User: My target is phosphoribosyl-ATP pyrophosphatase from Eubacteriales, and my binder is an antibody Fv.

Target: MNQNNVIKDLYEIIEDRKINPGENSYTSYLFEKGLDKILKKVGEECSEVIIGSKNNNKNEIIYEISDLIYHILVLMVEQNIKLEDIEKELSKRREKTGNKKPERIGVDKNS

Starting design: VH: EVQLVESGGGLVQPGGSLRLSCAASGFTFSDYEMHWVRQAPGKGLEWVAYINIKYDLISYADSVKGRFTISADTSKNTAYLQMNSLRAEDTAVYYCARGEKHYAGYLDYWGQGTLVTVSS VL: DIQMTQSPSSLSASVGDRVTITCRASQSIFFGLAWYQQKPGKAPKLLIYSASFLESGVPSRFSGSRSGTDFTLTISSLQPEDFATYYCQQVLSFPYTFGQGTKVEIK

Here is the predicted structure of the unmutated complex.
């Protein structure tokens, strides 16, 4: 059986490393430095995704997107935001578009 | 294209010192973690040390703490293992290996190893 | 330290056999487990990362799975080139301990 939920697995590992801060891992280092360092890394990796995309380099894009996702997960753990919180928000947005053709104004909430 | 080449192994007496080198090429050296893993003759693998090169984050196995020092020189794309106060049980093939820089120490590329023999 | 208990220590099998190797962690390591293959006189080669993902270039006959703290490497149809020693490694927390290895011999 393939247990392929890498994002959930990664989130759980990051969460564990916050609880056990005695490690010299990069993740533990980020939590030690705190929110401002984590936010800086998110911005830097977002910039690298942009650069990789402008260079039309698929391997670079994949690498930098993966780096960005990792740092976003670190941010979420730091701020006590769970994966299910994101899933609920995205599901809510999907319901808003289910009954009507999208418009710039006046999207009907009734789904 | 990724290559790791160890050097510096040899015969040394108990209590002696040796410095191993791991020359890296084919990737951005400072973006990765480097590990040392050893294997005594006829035995299994033993993790020895790691360095996160960019932030100088370091960890050692208990069996080598206080005796071994891992370091890296980004200008030479080379990681080092300084081994002091060597003991017979340190006899092994020493591998350097590259790890992903985030949560994982998955060692995706390995050198071919260098033999260290500690014998009187 | 997290101990990794690997079994069996050795096995003999024929080409075409299904081979299963297990590794048990002494505490939760989530999916923080890698499998390596080592042939005589060679460096180890990464086969599987995050418990179940195949490294690039690894044949699809290799698979990994997790049940709690029990991890399994499966070779669905053993080939002559699969004669090697296999190691698991936990990569959750330092020290990144290895299992003691499983030697696979072809009859």

Where is the site?

Advisor: It spans a helix carrying target D9, E12, I13, D16 and R17, the stretch from G22 to Y29, and another helix bearing D67 and Y70. Numbering runs sequentially along each chain. All structures and binding effects here are computed, not measured.

User: Would heavy-chain Y50I/Y55A/I58Y give me a better binder? Y50 and I58 hydrogen-bond to target N24, and Y55 rests against target Y26 and Y29.

Advisor: No, a far worse one is predicted, with no reliable placement on the target. Losing two tyrosines may remove important support.

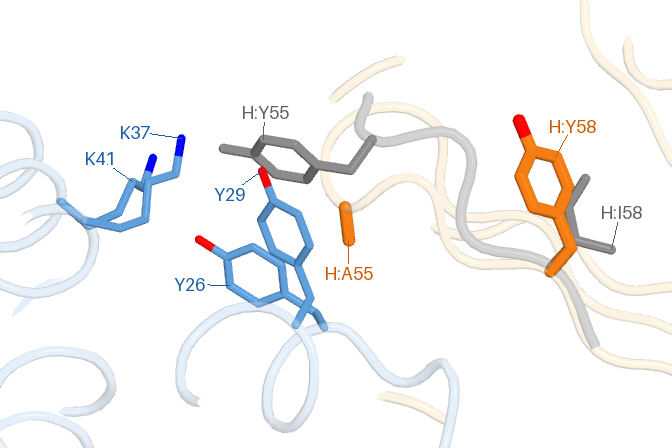
Heavy-chain Y55A/I58Y is overlaid on the earlier pose, with old side chains gray, new ones orange, and target residues, including Y26 and Y29, blue. Only one of the repeated predictions is pictured each time, with dashes for its possible hydrogen bonds; a bond that most other predictions lack is treated as absent in the text.

User: With light-chain F30Y/F53Y, would binding suffer? F30 touches target E12, I13 and D16, and F53 touches target N4 and V6.

Advisor: No, predicted binding improves, making this the best design so far. Y30 stays against target E12 and I13, while Y53 keeps target V6 and hydrogen-bonds to N4. Adding hydroxyls while keeping the rings probably suits this partly polar surface.

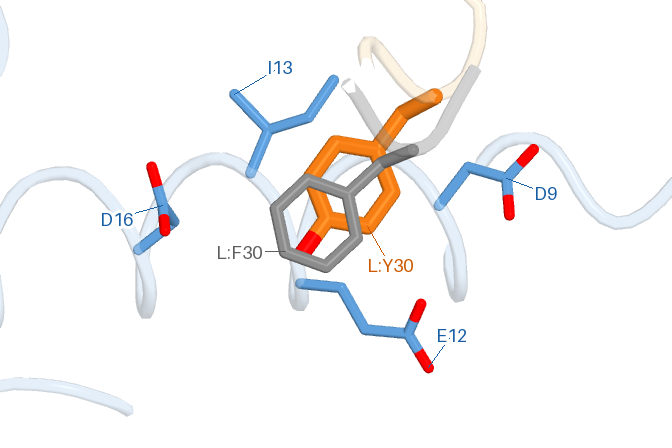
Light-chain F30Y is shown with target D9, E12, I13 and D16.

User: Does heavy-chain H102F with light-chain F94P/Y96T strengthen or weaken that complex? H102 hydrogen-bonds to target D67 and touches Y70, F94 meets target E23 and S25, and Y96 grazes target R17.

Advisor: It weakens the modelled complex. F102 touches target Y26, D67, Y70 and H71 but cannot hydrogen-bond, P94 only brushes target E23, and T96 makes no lasting contact. The lost bond or the reduced light-chain packing could be responsible.

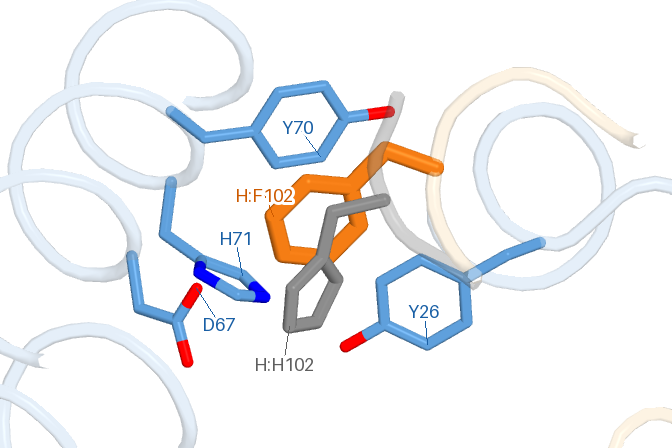
Heavy-chain H102F is shown with target Y26, D67, Y70 and H71.

User: Quick check on heavy-chain H102R with light-chain L92D: gain, loss, or wash? H102 bonds to target D67, while L92 touches target I13 and bonds through its backbone to R17.

Advisor: A large predicted loss. R102 forms a salt bridge with target D67, but D92 loses target I13 and sits near D16. Repulsion between these aspartates may contribute.

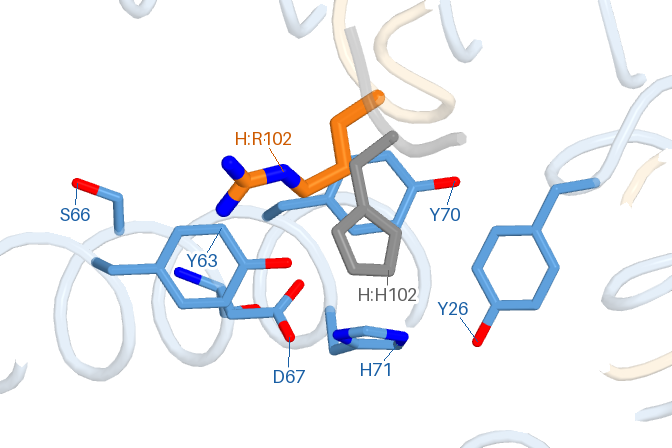
Heavy-chain H102R is shown with target Y26, D67 and Y70.

User: How would binding shift with heavy-chain I58S and light-chain L92E? I58 has a backbone bond to target N24, and L92 contacts target I13 and R17.

Advisor: It is expected to weaken. Both backbone bonds survive, and E92 adds a salt bridge to target R17, but it loses I13 and approaches D16. Again, an acid seems a poor substitute for hydrophobic packing here.

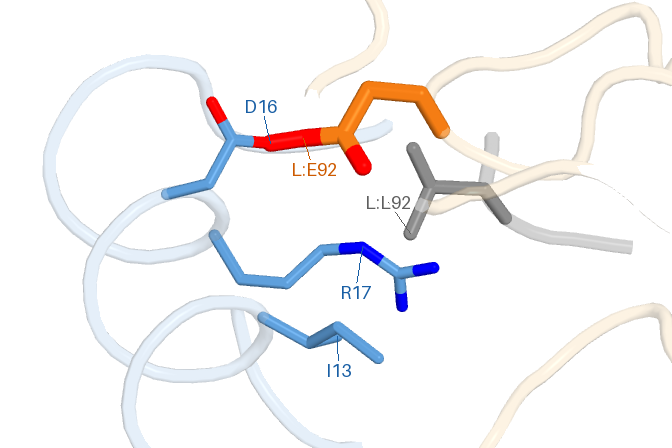
Light-chain L92E is shown with target I13, D16 and R17.

User: Label heavy-chain Y55V/L57F/K101D as gain, loss, or neutral. Y55 and L57 share target Y29, Y55 and K101 share target Y26, and K101 lies near the like-charged target K41.

Advisor: A large predicted loss. The mutant has no dependable pose, so contacts cannot explain it, though removing the Y55 ring is one suspect.

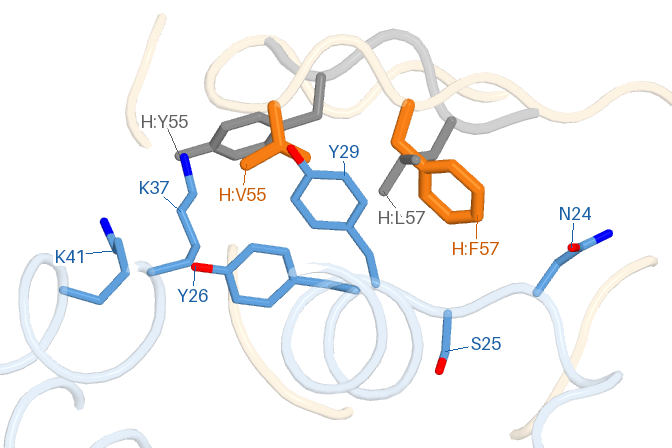
Heavy-chain Y55V/L57F is shown with target N24, Y26 and Y29.

User: Would light-chain Y30F/F31Y/Y53K give me a better binder? Y30 touches target E12 and I13, F31 covers target D9, L10 and I13, and Y53 contacts target N4 and V6.

Advisor: No, the prediction is far worse. The antibody shifts: F30 meets target D16 and I19, Y31 makes a backbone bond to target D16, and K53 forms salt bridges with target D9 and E12. Heavy-chain Y55 leaves target Y29. The new charge pairs may draw the binder into a poorer fit.

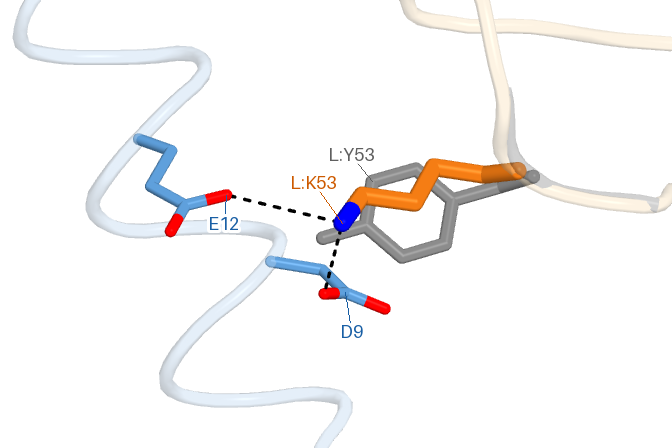
Light-chain Y53K is shown with target D9 and E12, the old binder overlaid on the new pose.

User: Would binding suffer with heavy-chain L57S/Y103T and light-chain Y30I? L57 touches target Y29, Y103 target L10, and Y30 target E12 and I13.

Advisor: Yes, predicted binding suffers badly, and no convincing pose emerges. Shrinking three packing side chains together probably removes too much contact surface.

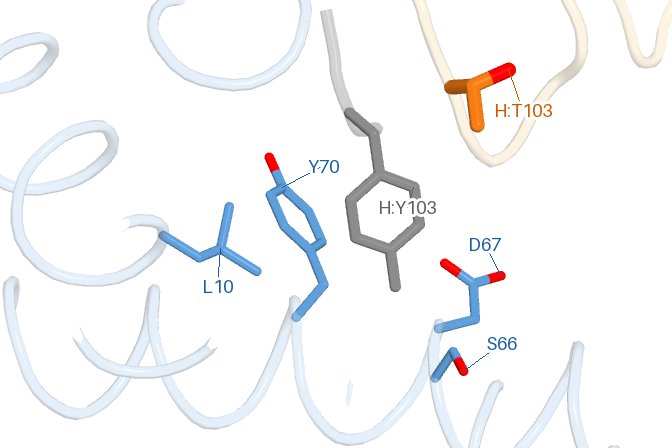
Heavy-chain Y103T is overlaid on the earlier pose, with target L10, D67 and Y70.

User: Does heavy-chain Y55K with light-chain Y30F/F94Y strengthen or weaken the complex? Y55 lies against target Y26 and Y29, Y30 against target E12 and I13, and F94 against target E23 and S25.

Advisor: It greatly weakens the predicted complex, leaving its arrangement uncertain. K55 might be repelled by target K37 and K41, but its effect isn't isolated.

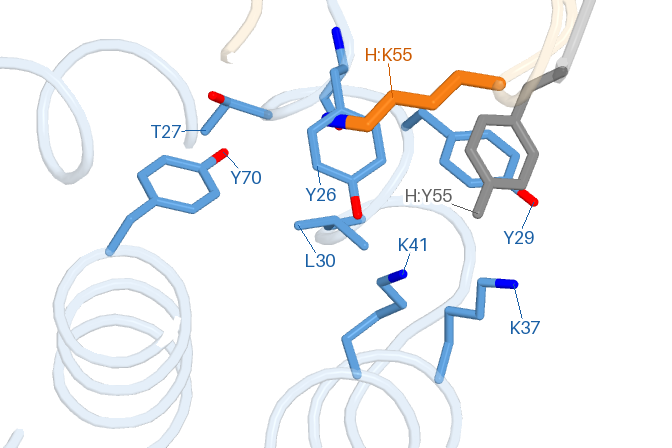
Heavy-chain Y55K is overlaid on the earlier pose, with target Y26, Y29, K37 and K41.

User: Light-chain G32L/V91T/L92F: gain, loss, or wash? G32 has no stable contact, V91 grazes target R17, and L92 contacts target I13 and R17.

Advisor: A predicted gain, and now the best design so far. L32 reaches target I13, T91 still grazes target R17, and F92 lies against target D16 and R17, keeping its backbone bond. Heavy-chain Y103 gains target Y70, although light-chain Y53 leaves target V6. Larger uncharged side chains plausibly fill space along the helix.

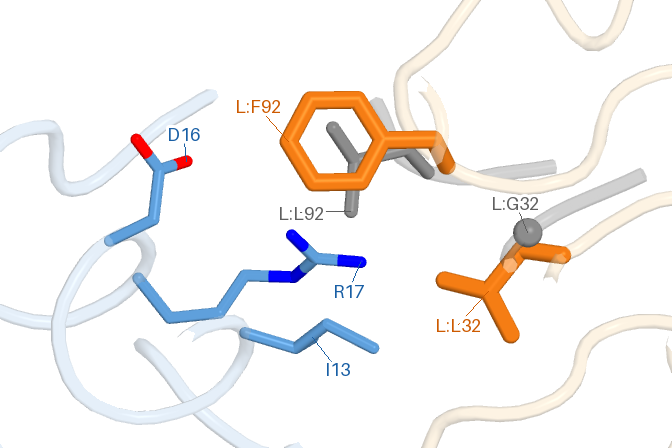
Light-chain G32L/L92F is shown with target I13, D16 and R17.

User: How would binding shift if that design took on heavy-chain I58T/K101T? I58 bonds to target N24, and K101 now only skims target Y26, Y63 and D67.

Advisor: It is predicted to stay about level, so neither mutation is kept. T58 retains the bond, and T101 brushes target Y26. A backbone bond and a marginal contact presumably depend little on these side chains.

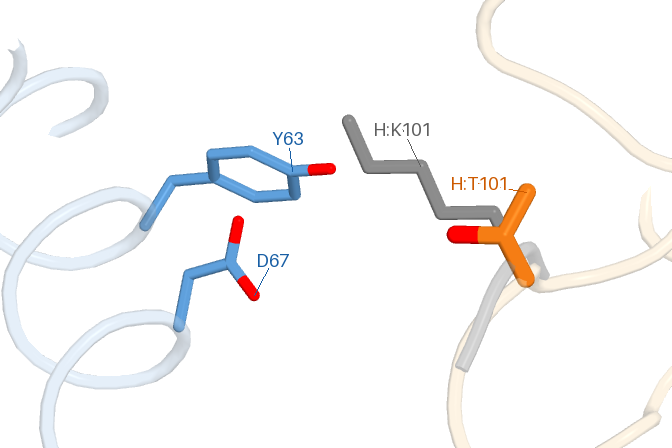
Heavy-chain K101T is shown with target Y63 and D67.

User: Label heavy-chain E33W/Y55I/S59R as gain, loss, or neutral. E33 grazes target Y26, Y55 touches target Y26, Y29 and K37, and S59 grazes target E23.

Advisor: A predicted loss. W33 meets target Y26, I55 keeps target Y26 and Y29, and R59 touches target N24 and bonds to the G22 backbone. However, heavy-chain L57 loses target Y29 and heavy-chain I58 its bond to target N24, which may outweigh the additions.

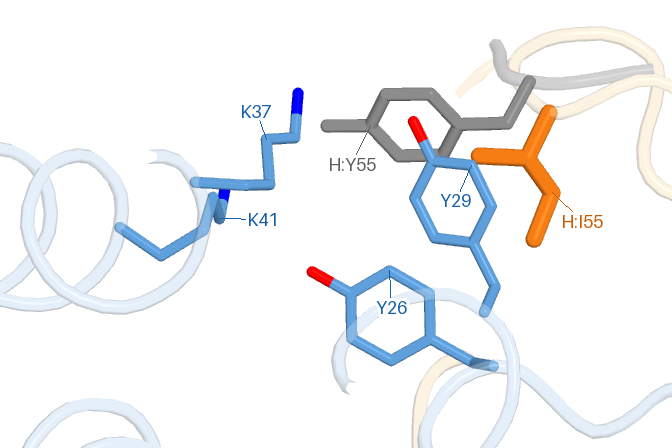
Heavy-chain Y55I is shown with target Y26, Y29 and K37.

User: Would heavy-chain A104S with light-chain Y30G/F92L give me a better binder? A104 has no regular partner, Y30 covers target D9, E12 and I13, and F92 covers target D16 and R17.

Advisor: No, a worse one is predicted. G30 loses contact, while S104 and L92 only brush target R17. New backbone bonds elsewhere apparently cannot replace the two rings.

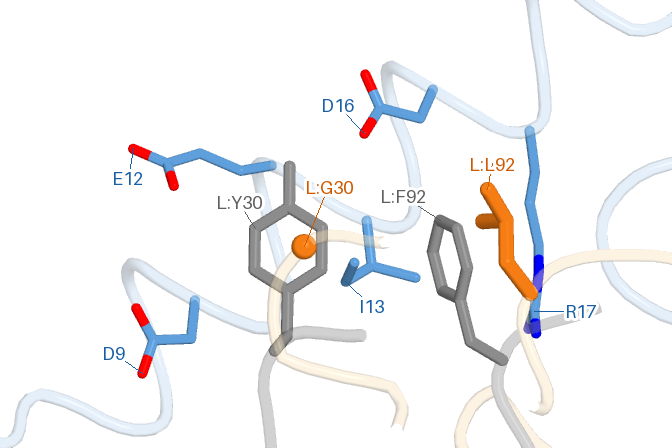
Light-chain Y30G/F92L is shown with target D9, E12, I13, D16 and R17.

User: Would binding suffer with heavy-chain S30D and light-chain S50N/F94V? Neither serine has a steady contact, and F94 touches target E23 and S25.

Advisor: No, computed binding improves, and this becomes the best design so far. D30 and N50 remain unengaged, while V94 touches target E23 and makes a backbone bond to it. Heavy-chain Y50 and S59 gain bonds to the target E23 backbone, and heavy-chain Y103 to target R17. The smaller valine may let this region settle closer, though the other mutations could contribute.

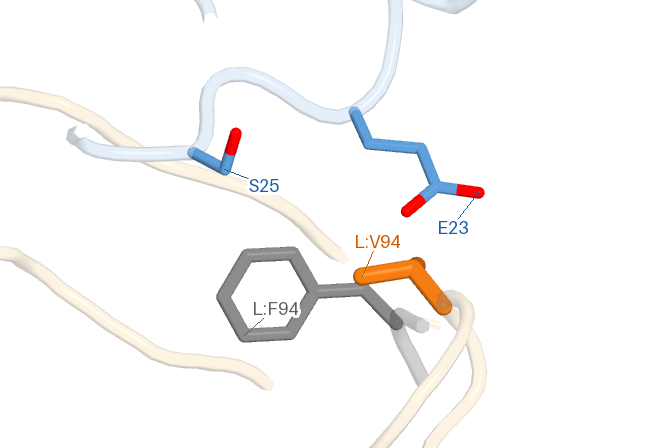
Light-chain F94V is shown with target E23 and S25.

User: Does heavy-chain L57Q/Y103V strengthen or weaken that complex? L57 touches target N24 and Y29, while Y103 touches target L10 and Y70 and bonds to R17.

Advisor: It sharply weakens the modelled complex. Q57 keeps only target Y29, and V103 touches target L10, I13 and Y70 without the R17 backbone bond. The heavy-chain bonds to target E23 also vanish, suggesting that the original pair helps seat the wider interface.

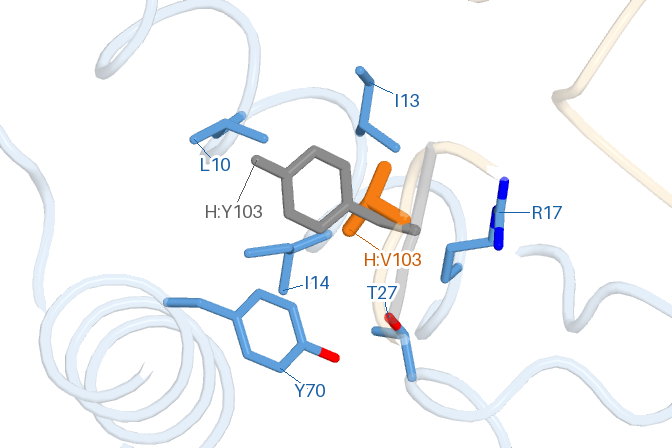
Heavy-chain Y103V is shown with target L10, I13, R17 and Y70.

User: Which design is best overall?

Advisor: The one carrying heavy-chain S30D and light-chain F30Y/G32L/S50N/F53Y/V91T/L92F/F94V. It is predicted to bind far better than the start, with a confidently modelled interface.

Final design: VH: EVQLVESGGGLVQPGGSLRLSCAASGFTFDDYEMHWVRQAPGKGLEWVAYINIKYDLISYADSVKGRFTISADTSKNTAYLQMNSLRAEDTAVYYCARGEKHYAGYLDYWGQGTLVTVSS VL: DIQMTQSPSSLSASVGDRVTITCRASQSIYFLLAWYQQKPGKAPKLLIYNASYLESGVPSRFSGSRSGTDFTLTISSLQPEDFATYYCQQTFSVPYTFGQGTKVEIK

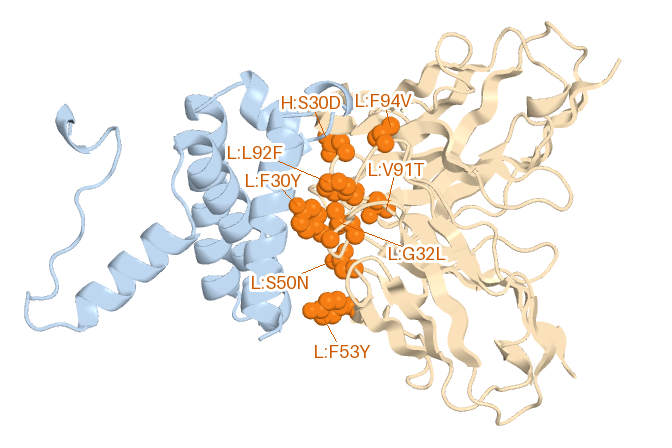
The final complex shows the target in pale blue, the binder in pale orange, and changed side chains as orange spheres.

User: What does this target want from a binder?

Advisor: The predictions favor aromatic and hydrophobic cover from target D9 to R17, supplied by light-chain Y30, F31, L32 and F92. They favor heavy-chain Y55 and L57 against target Y29, hydrogen-bonding heavy-chain H102 at target D67, and the heavy-chain Y103 ring against target L10 and Y70. Around target E23 and N24, they favor hydrogen bonds from heavy-chain Y50, S59 and the I58 backbone, beside a compact light-chain V94.

They disfavor acids at light-chain 92, removing the rings at light-chain 30 or heavy-chain 55 and 103, and trading packing for salt bridges. Every mutant combines several changes, so these single-position preferences remain inferences.